The target is the DUF3558 domain-containing protein from Saccharothrix sp. ALI-22-I.

Target sequence: MTALLTACAQQGGTTNETVSATVVSTTSTAIKPSSGRPRDVELDDRLACELLSADQFPMLEIDSEGHTTEIEALKATGCTWTVTGASNILAPVLHEDIGAWMDGKRIGKGEWVAPVAGFPTITVAIPGSPDRCDLMVGTTDNQYLAVAFSVSPGFLDRFPTPCDGARQLAEAAMQNLIG

Starting nanobody, numbered sequentially along the chain: EVQLQASGGGLVQAGGSLRLSCAASGRTSSIYIMAWFRQAPGKEREFVTAINWSDGSTSYTDSVKGRFTISRDNAKNTVYLEMNSLKPEDTAVYYCATVLRSDGGTSRGPWETTYWGQGTQVTVSS

All structures here are generated by a model, and all effects on binding are predicted from them rather than measured.

Q: What does S107L + E112S, in the binder's CDR3, do to the starting design?

A: Predicted binding is improved, making this the best design so far. S107 only grazes the target's R132, whereas the longer, nonpolar leucine rests on target strand residues T69 and I71. Binder position 112 brushes the target's A73 either way, but sheds a negative charge. Either replacement could account for the gain.

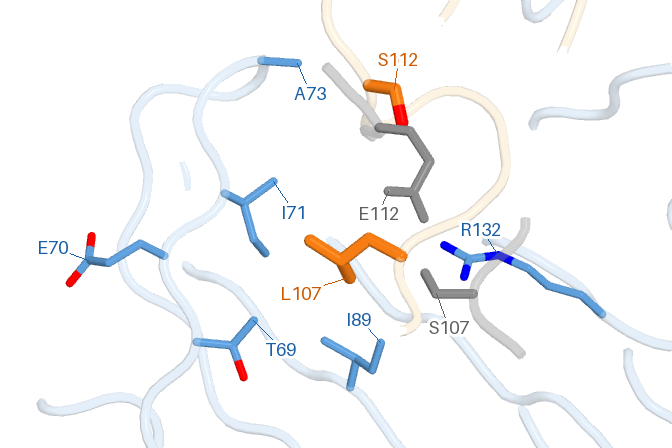
S107L + E112S near target T69, I71, A73 and R132, with old side chains gray, new ones orange and target residues blue. These views use one predicted model apiece and draw its polar contacts as dashes; only those that persist from model to model count as bonds in the text.

Q: What happens with Y32T + P110T, in CDR1 and CDR3?

A: Predicted binding is reduced, and the model cannot place the variant reliably. The binder's Y32 had lain against target I126 and hydrogen-bonded to S129, while its P110 nestled among target W101, V124, I126 and D134. Threonine has neither tyrosine's reach nor proline's rigid ring, and either loss may matter.

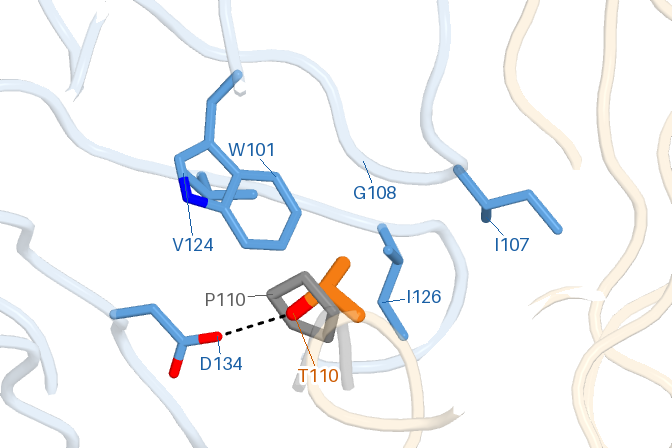
P110T beside target W101, V124, I126 and D134.

Q: How does S57N + L107K, in CDR2 and CDR3, fare?

A: Predicted binding is unchanged, so neither replacement is kept. The binder's N57 retains serine's contact with target P127 and adds G128. Its K107 exchanges leucine's packing on target T69 and I71 for a hydrogen bond to the backbone of E70, possibly an even trade.

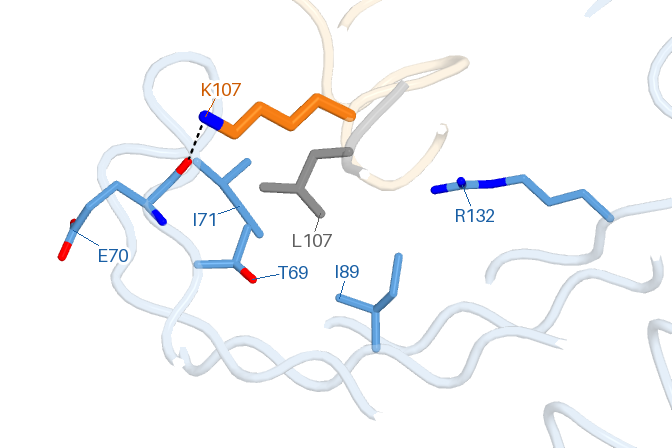
L107K next to target T69, E70 and I71.

Q: Suppose the binder takes I33R + W111M, in CDR1 and CDR3?

A: The variant is set aside with reduced predicted binding. I33 covers the target's nonpolar loop residues I107, I126 and P127, but arginine merely skims S129, and the neighboring binder Y32 loses its contacts too. M111 keeps most of tryptophan's packing, including target I71, L74 and I89, without its hydrogen bond to D134. A charge at binder position 33 plausibly suits that greasy patch poorly, though its effect is not isolated.

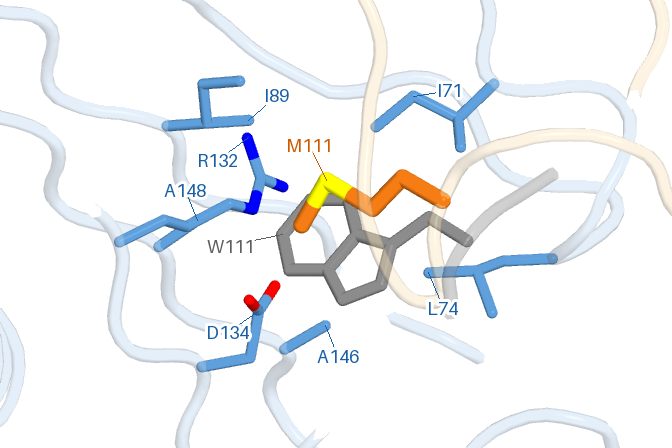
W111M among target I71, L74, I89 and D134.

Q: What about Y32N + L107A, again in CDR1 and CDR3?

A: Predicted binding holds level, and the best design so far stands. The binder's N32 hardly reaches target I126 and loses the hydrogen bond to S129, while A107 is too short for target T69 and I71. Both sets of contacts therefore look dispensable. In hindsight, this casts more suspicion on P110T than on Y32T.

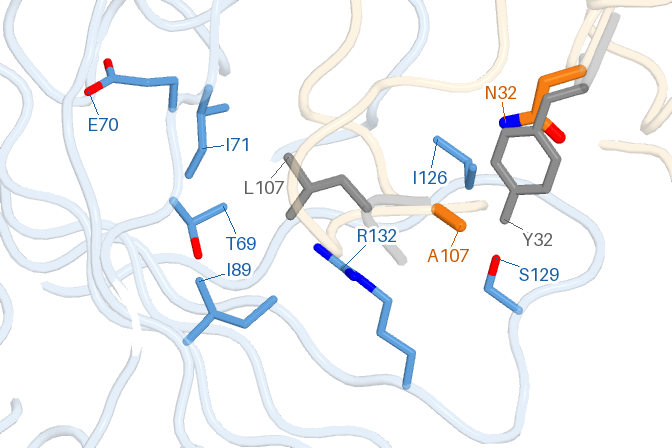
L107A + Y32N with target T69, I71, I126 and S129.

Q: What follows from N52L + G109Q, in CDR2 and CDR3?

A: Predicted binding is sharply reduced, with no dependable pose. The binder's N52 hydrogen-bonds to the backbone of target P127, which leucine's side chain cannot do. Its G109 has little contact beyond brushing target I126, but glycine may allow a backbone turn or close fit that glutamine spoils.

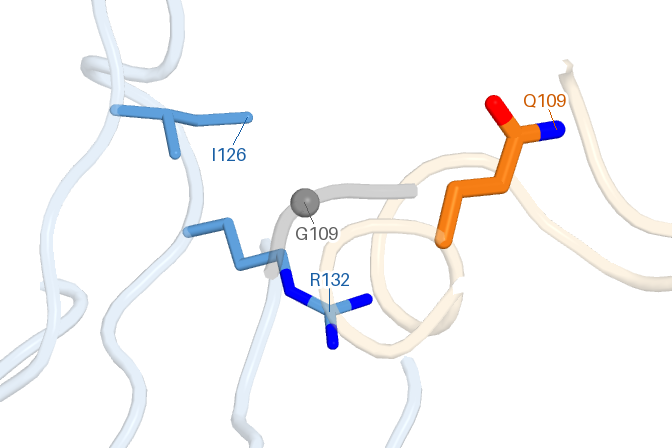
G109Q near target I126 and R132, with the variant laid onto the earlier design's pose.

Q: Where does L107S + W111F, within CDR3, leave the design?

A: With predicted binding unchanged, and the pair is not adopted. The binder's S107 makes no lasting target contact. F111 still fills the nonpolar pocket lined by target I71, L74, I89, A146 and A148, but gives up V147 and the hydrogen bond to D134. That bond appears optional as long as the pocket stays occupied.

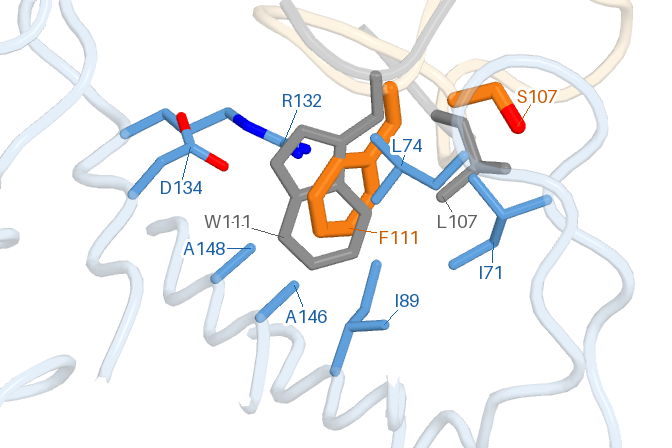
W111F + L107S with target I71, L74, I89, D134 and A148.

Q: What is the effect of I51E + T113P, in CDR2 and CDR3?

A: Predicted binding is reduced, and the binder shifts on the target. Binder position 51 has no consistent target contact before or after, and position 113 goes from grazing target E72 and A73 to grazing A73 alone. These contacts explain little. Glutamate may disturb the nanobody's own packing, or proline may bend CDR3.

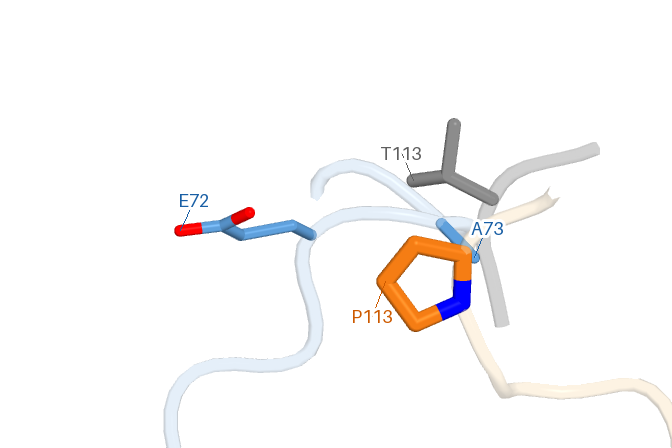
T113P beside target E72 and A73.

Q: How does CDR3 respond to G109W + W111Y + T113M?

A: Predicted binding is greatly reduced, and no convincing complex emerges. The binder's G109 and T113 had only light contacts, with target I126 and with E72 and A73 respectively, while W111 filled the pocket. Tryptophan in place of glycine could crowd the loop, and tyrosine could bring a hydroxyl into nonpolar surroundings. The effects cannot be separated.

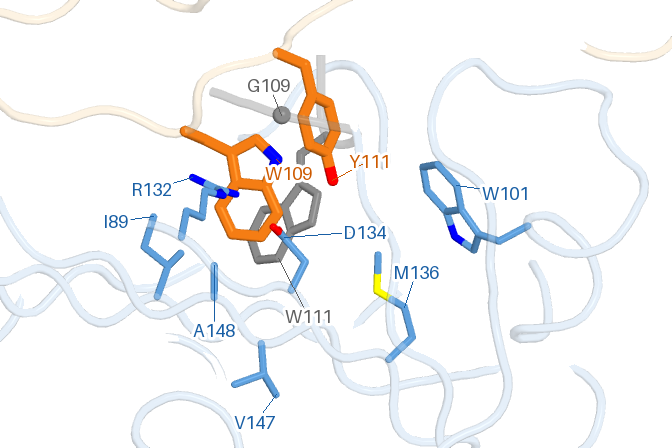
W111Y + G109W near target I89, W101, R132 and D134, with the variant laid onto the earlier design's pose.

Q: And W111F + T113K, in the same loop?

A: Predicted binding is improved, and this becomes the best design so far. The binder's F111 again occupies the pocket without bonding to target D134. Where T113 scarcely met the target's helix, K113 lies against E72 and forms a salt bridge with it. Since W111F brought no gain alongside L107S, the lysine is the likelier contributor, although the backgrounds differ.

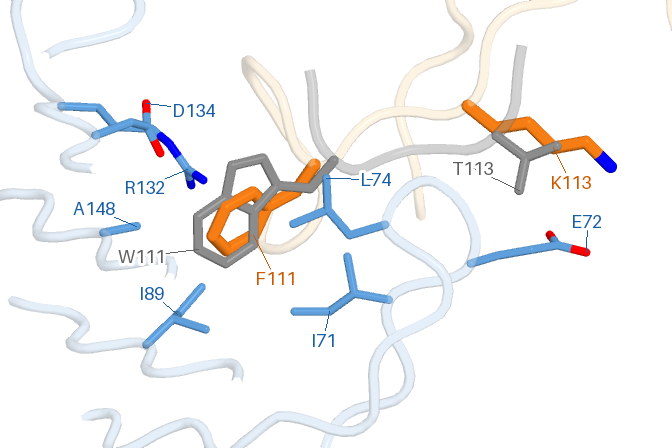
W111F + T113K with target I71, E72, L74 and I89.

Q: What comes of V99Q + F111L, also in CDR3?

A: Predicted binding is greatly improved, so both replacements carry forward. V99 had only brushed the target's I107, and the longer glutamine packs against it. The binder's L111 keeps target I71, L74 and I89 while letting go of A146 and A148. A smaller nonpolar side chain may let the loop settle better, or glutamine's reach may matter more. The contacts alone do not explain so large a gain.

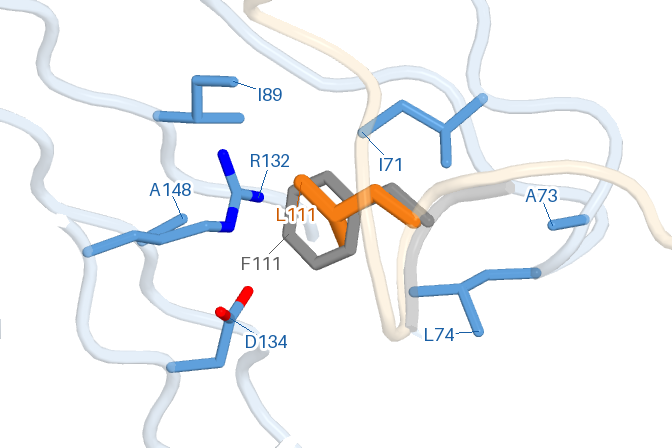
F111L among target I71, L74, I89 and A148.

Q: What if CDR3 now receives Q99F + R108L + L111F?

A: A large reduction in predicted binding follows, and the variant is dropped. The binder's F99 still touches target I107, and F111 regains A146 and A148. L108 loses arginine's salt bridge to target D131 but keeps its packing and backbone hydrogen bond with R132. The variant replaces both residues just gained, with bulkier rings, which may be the cause. Touching more of the target evidently guarantees nothing.

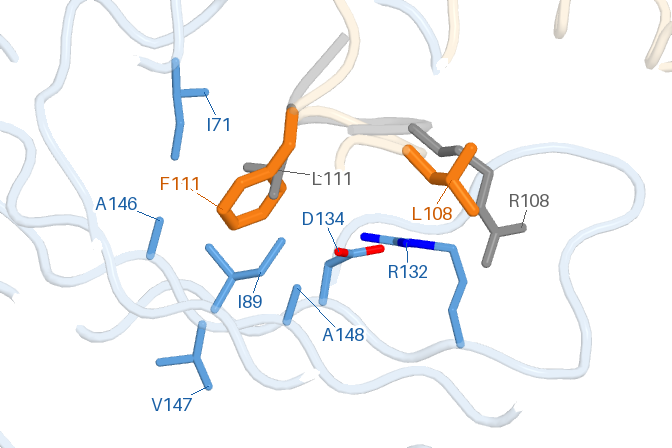
L111F + R108L with target I71, I89, R132, A146 and A148.

Q: How does N52T + G109I, in CDR2 and CDR3, turn out?

A: Predicted binding is strongly reduced, and the pose becomes uncertain. The binder's N52 now hydrogen-bonds to the backbone of both target P127 and G128, and threonine, though polar, may be too short to follow. Isoleucine puts a branched side chain where G109 passes target I126. As with N52L + G109Q, either position could be responsible.

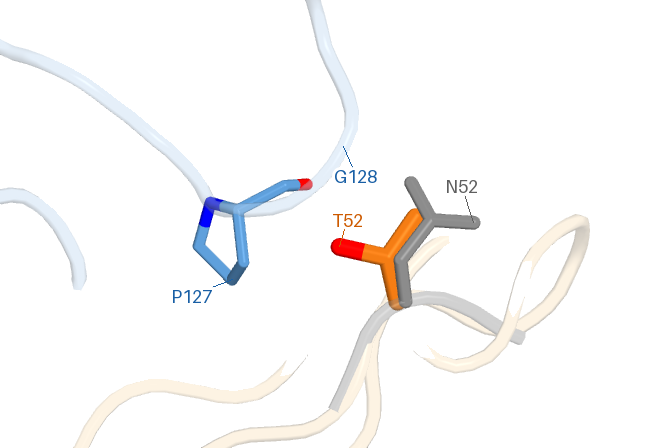
N52T beside target P127 and G128, with the variant laid onto the earlier design's pose.

Q: What does the binder make of I33V + R108L + T114I, across CDR1 and CDR3?

A: Predicted binding is improved, giving a new best design so far. The binder's V33 stays on target I107 and I126 but releases P127, which binder A50 and S59 now touch. I114 packs on target I107, which threonine hardly reached. L108 gives up the salt bridge to target D131, but it gains I71, keeps the backbone hydrogen bond to R132 and removes a positive charge from beside that arginine.

Better nonpolar fit and less repulsion may both help. The result also suggests that R108L was not the main liability in Q99F + R108L + L111F.

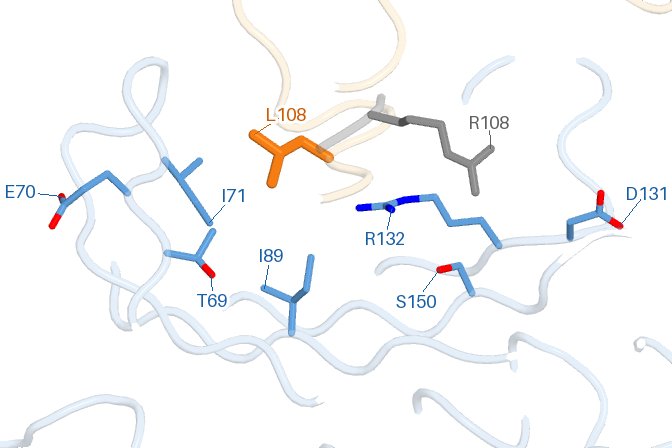
R108L near target I71, D131 and R132.

Q: What happens under S57G + K113L, in CDR2 and CDR3?

A: Predicted binding is much reduced, with no trustworthy placement. The binder's S57 rests on target P127, and glycine removes that side chain and may loosen CDR2. K113 by now only grazes target E72 and A73, so a broken salt bridge is no ready explanation, although its charge may still help near the glutamate.

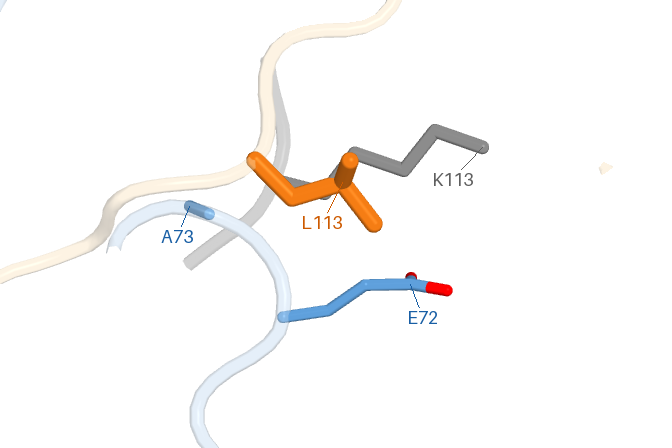
K113L near target E72 and A73, with the variant laid onto the earlier design's pose.

Q: How about N52T + L111V, in the same two loops?

A: Here predicted binding is steeply reduced, and the model finds no reliable pose. The binder's L111 now sits against target I71 and W101, which the shorter valine may fail to span. N52T again removes the amide that bonds to the backbone of target P127 and G128. Its recurrence without a replacement at 109 adds to the suspicion that asparagine matters, without proving it.

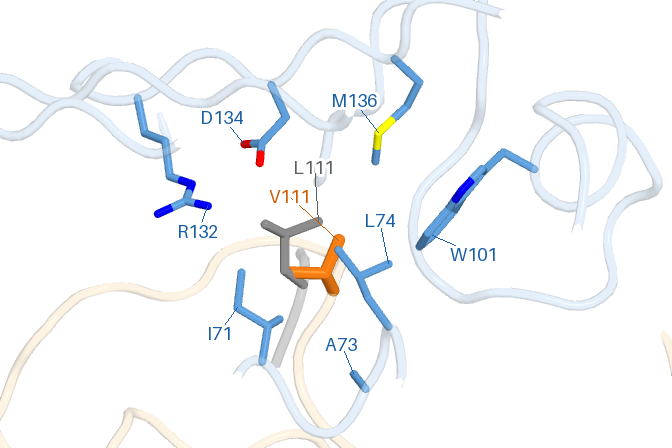
L111V among target I71, L74 and W101.

Q: What results from S59T + L111P, in CDR2 and CDR3?

A: Predicted binding is heavily reduced, and the variant cannot be placed with confidence. Threonine adds a methyl group where the binder's S59 meets target P127. Proline takes away leucine's reach toward target I71 and W101 and, directly after binder P110, restricts the backbone. It seems the more disruptive replacement, but neither is tested alone.

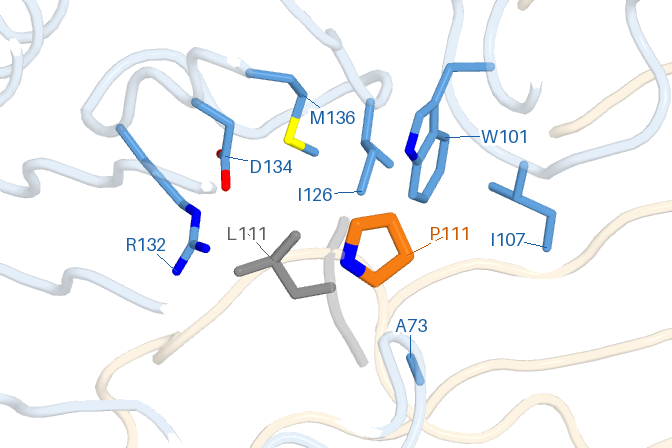
L111P near target A73, W101 and D134.

The best design overall is the one completed by I33V + R108L + T114I. It differs from the start by I33V + V99Q + S107L + R108L + W111L + E112S + T113K + T114I, with greatly improved predicted binding and a confidently modelled interface.

Final sequence: EVQLQASGGGLVQAGGSLRLSCAASGRTSSIYVMAWFRQAPGKEREFVTAINWSDGSTSYTDSVKGRFTISRDNAKNTVYLEMNSLKPEDTAVYYCATQLRSDGGTLLGPLSKIYWGQGTQVTVSS

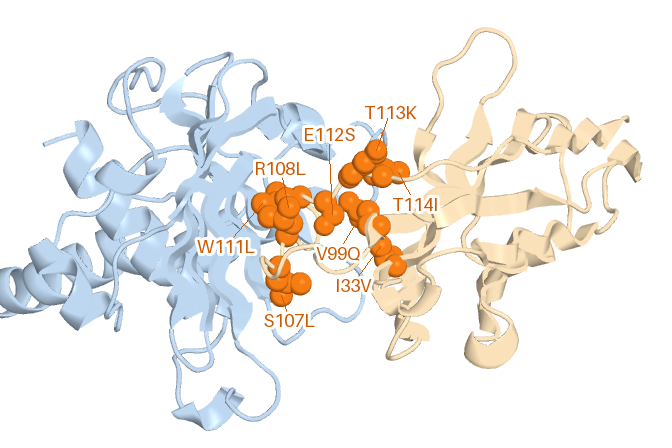
The whole final complex, with the target pale blue, the binder pale orange and the side chains that differ from the start as orange spheres.

What, then, does this target want from a binder? The predictions favor close packing around the target's I107 and I126, supplied by binder V33, A35, F37, F47, Q99, P110 and I114. Beside that patch, framework E44 forms a salt bridge with target K105, and F47 bonds backbone to backbone with G104. At the target's P127 and G128, they favor asparagine at binder position 52 for hydrogen bonding, with small residues at 50, 57 and 59.

In CDR3, they favor glycine at 109, proline at 110 and a nonpolar side chain at 111, where leucine features in the strongest predicted designs. Leucine at 108 suits target I71 while its backbone bonds to R132, and lysine at 113 is favored near target E72. Binder position 107 accepts varied side chains, and tyrosine at 32 appears replaceable.

The predictions argue against a charge at binder position 33 or 51, bulk at 109, valine or proline at 111, phenylalanine at 99 and 111 together, and replacing N52, S57 or K113 with the residues that accompany the large losses. Because every variant combines replacements, these preferences remain inferences.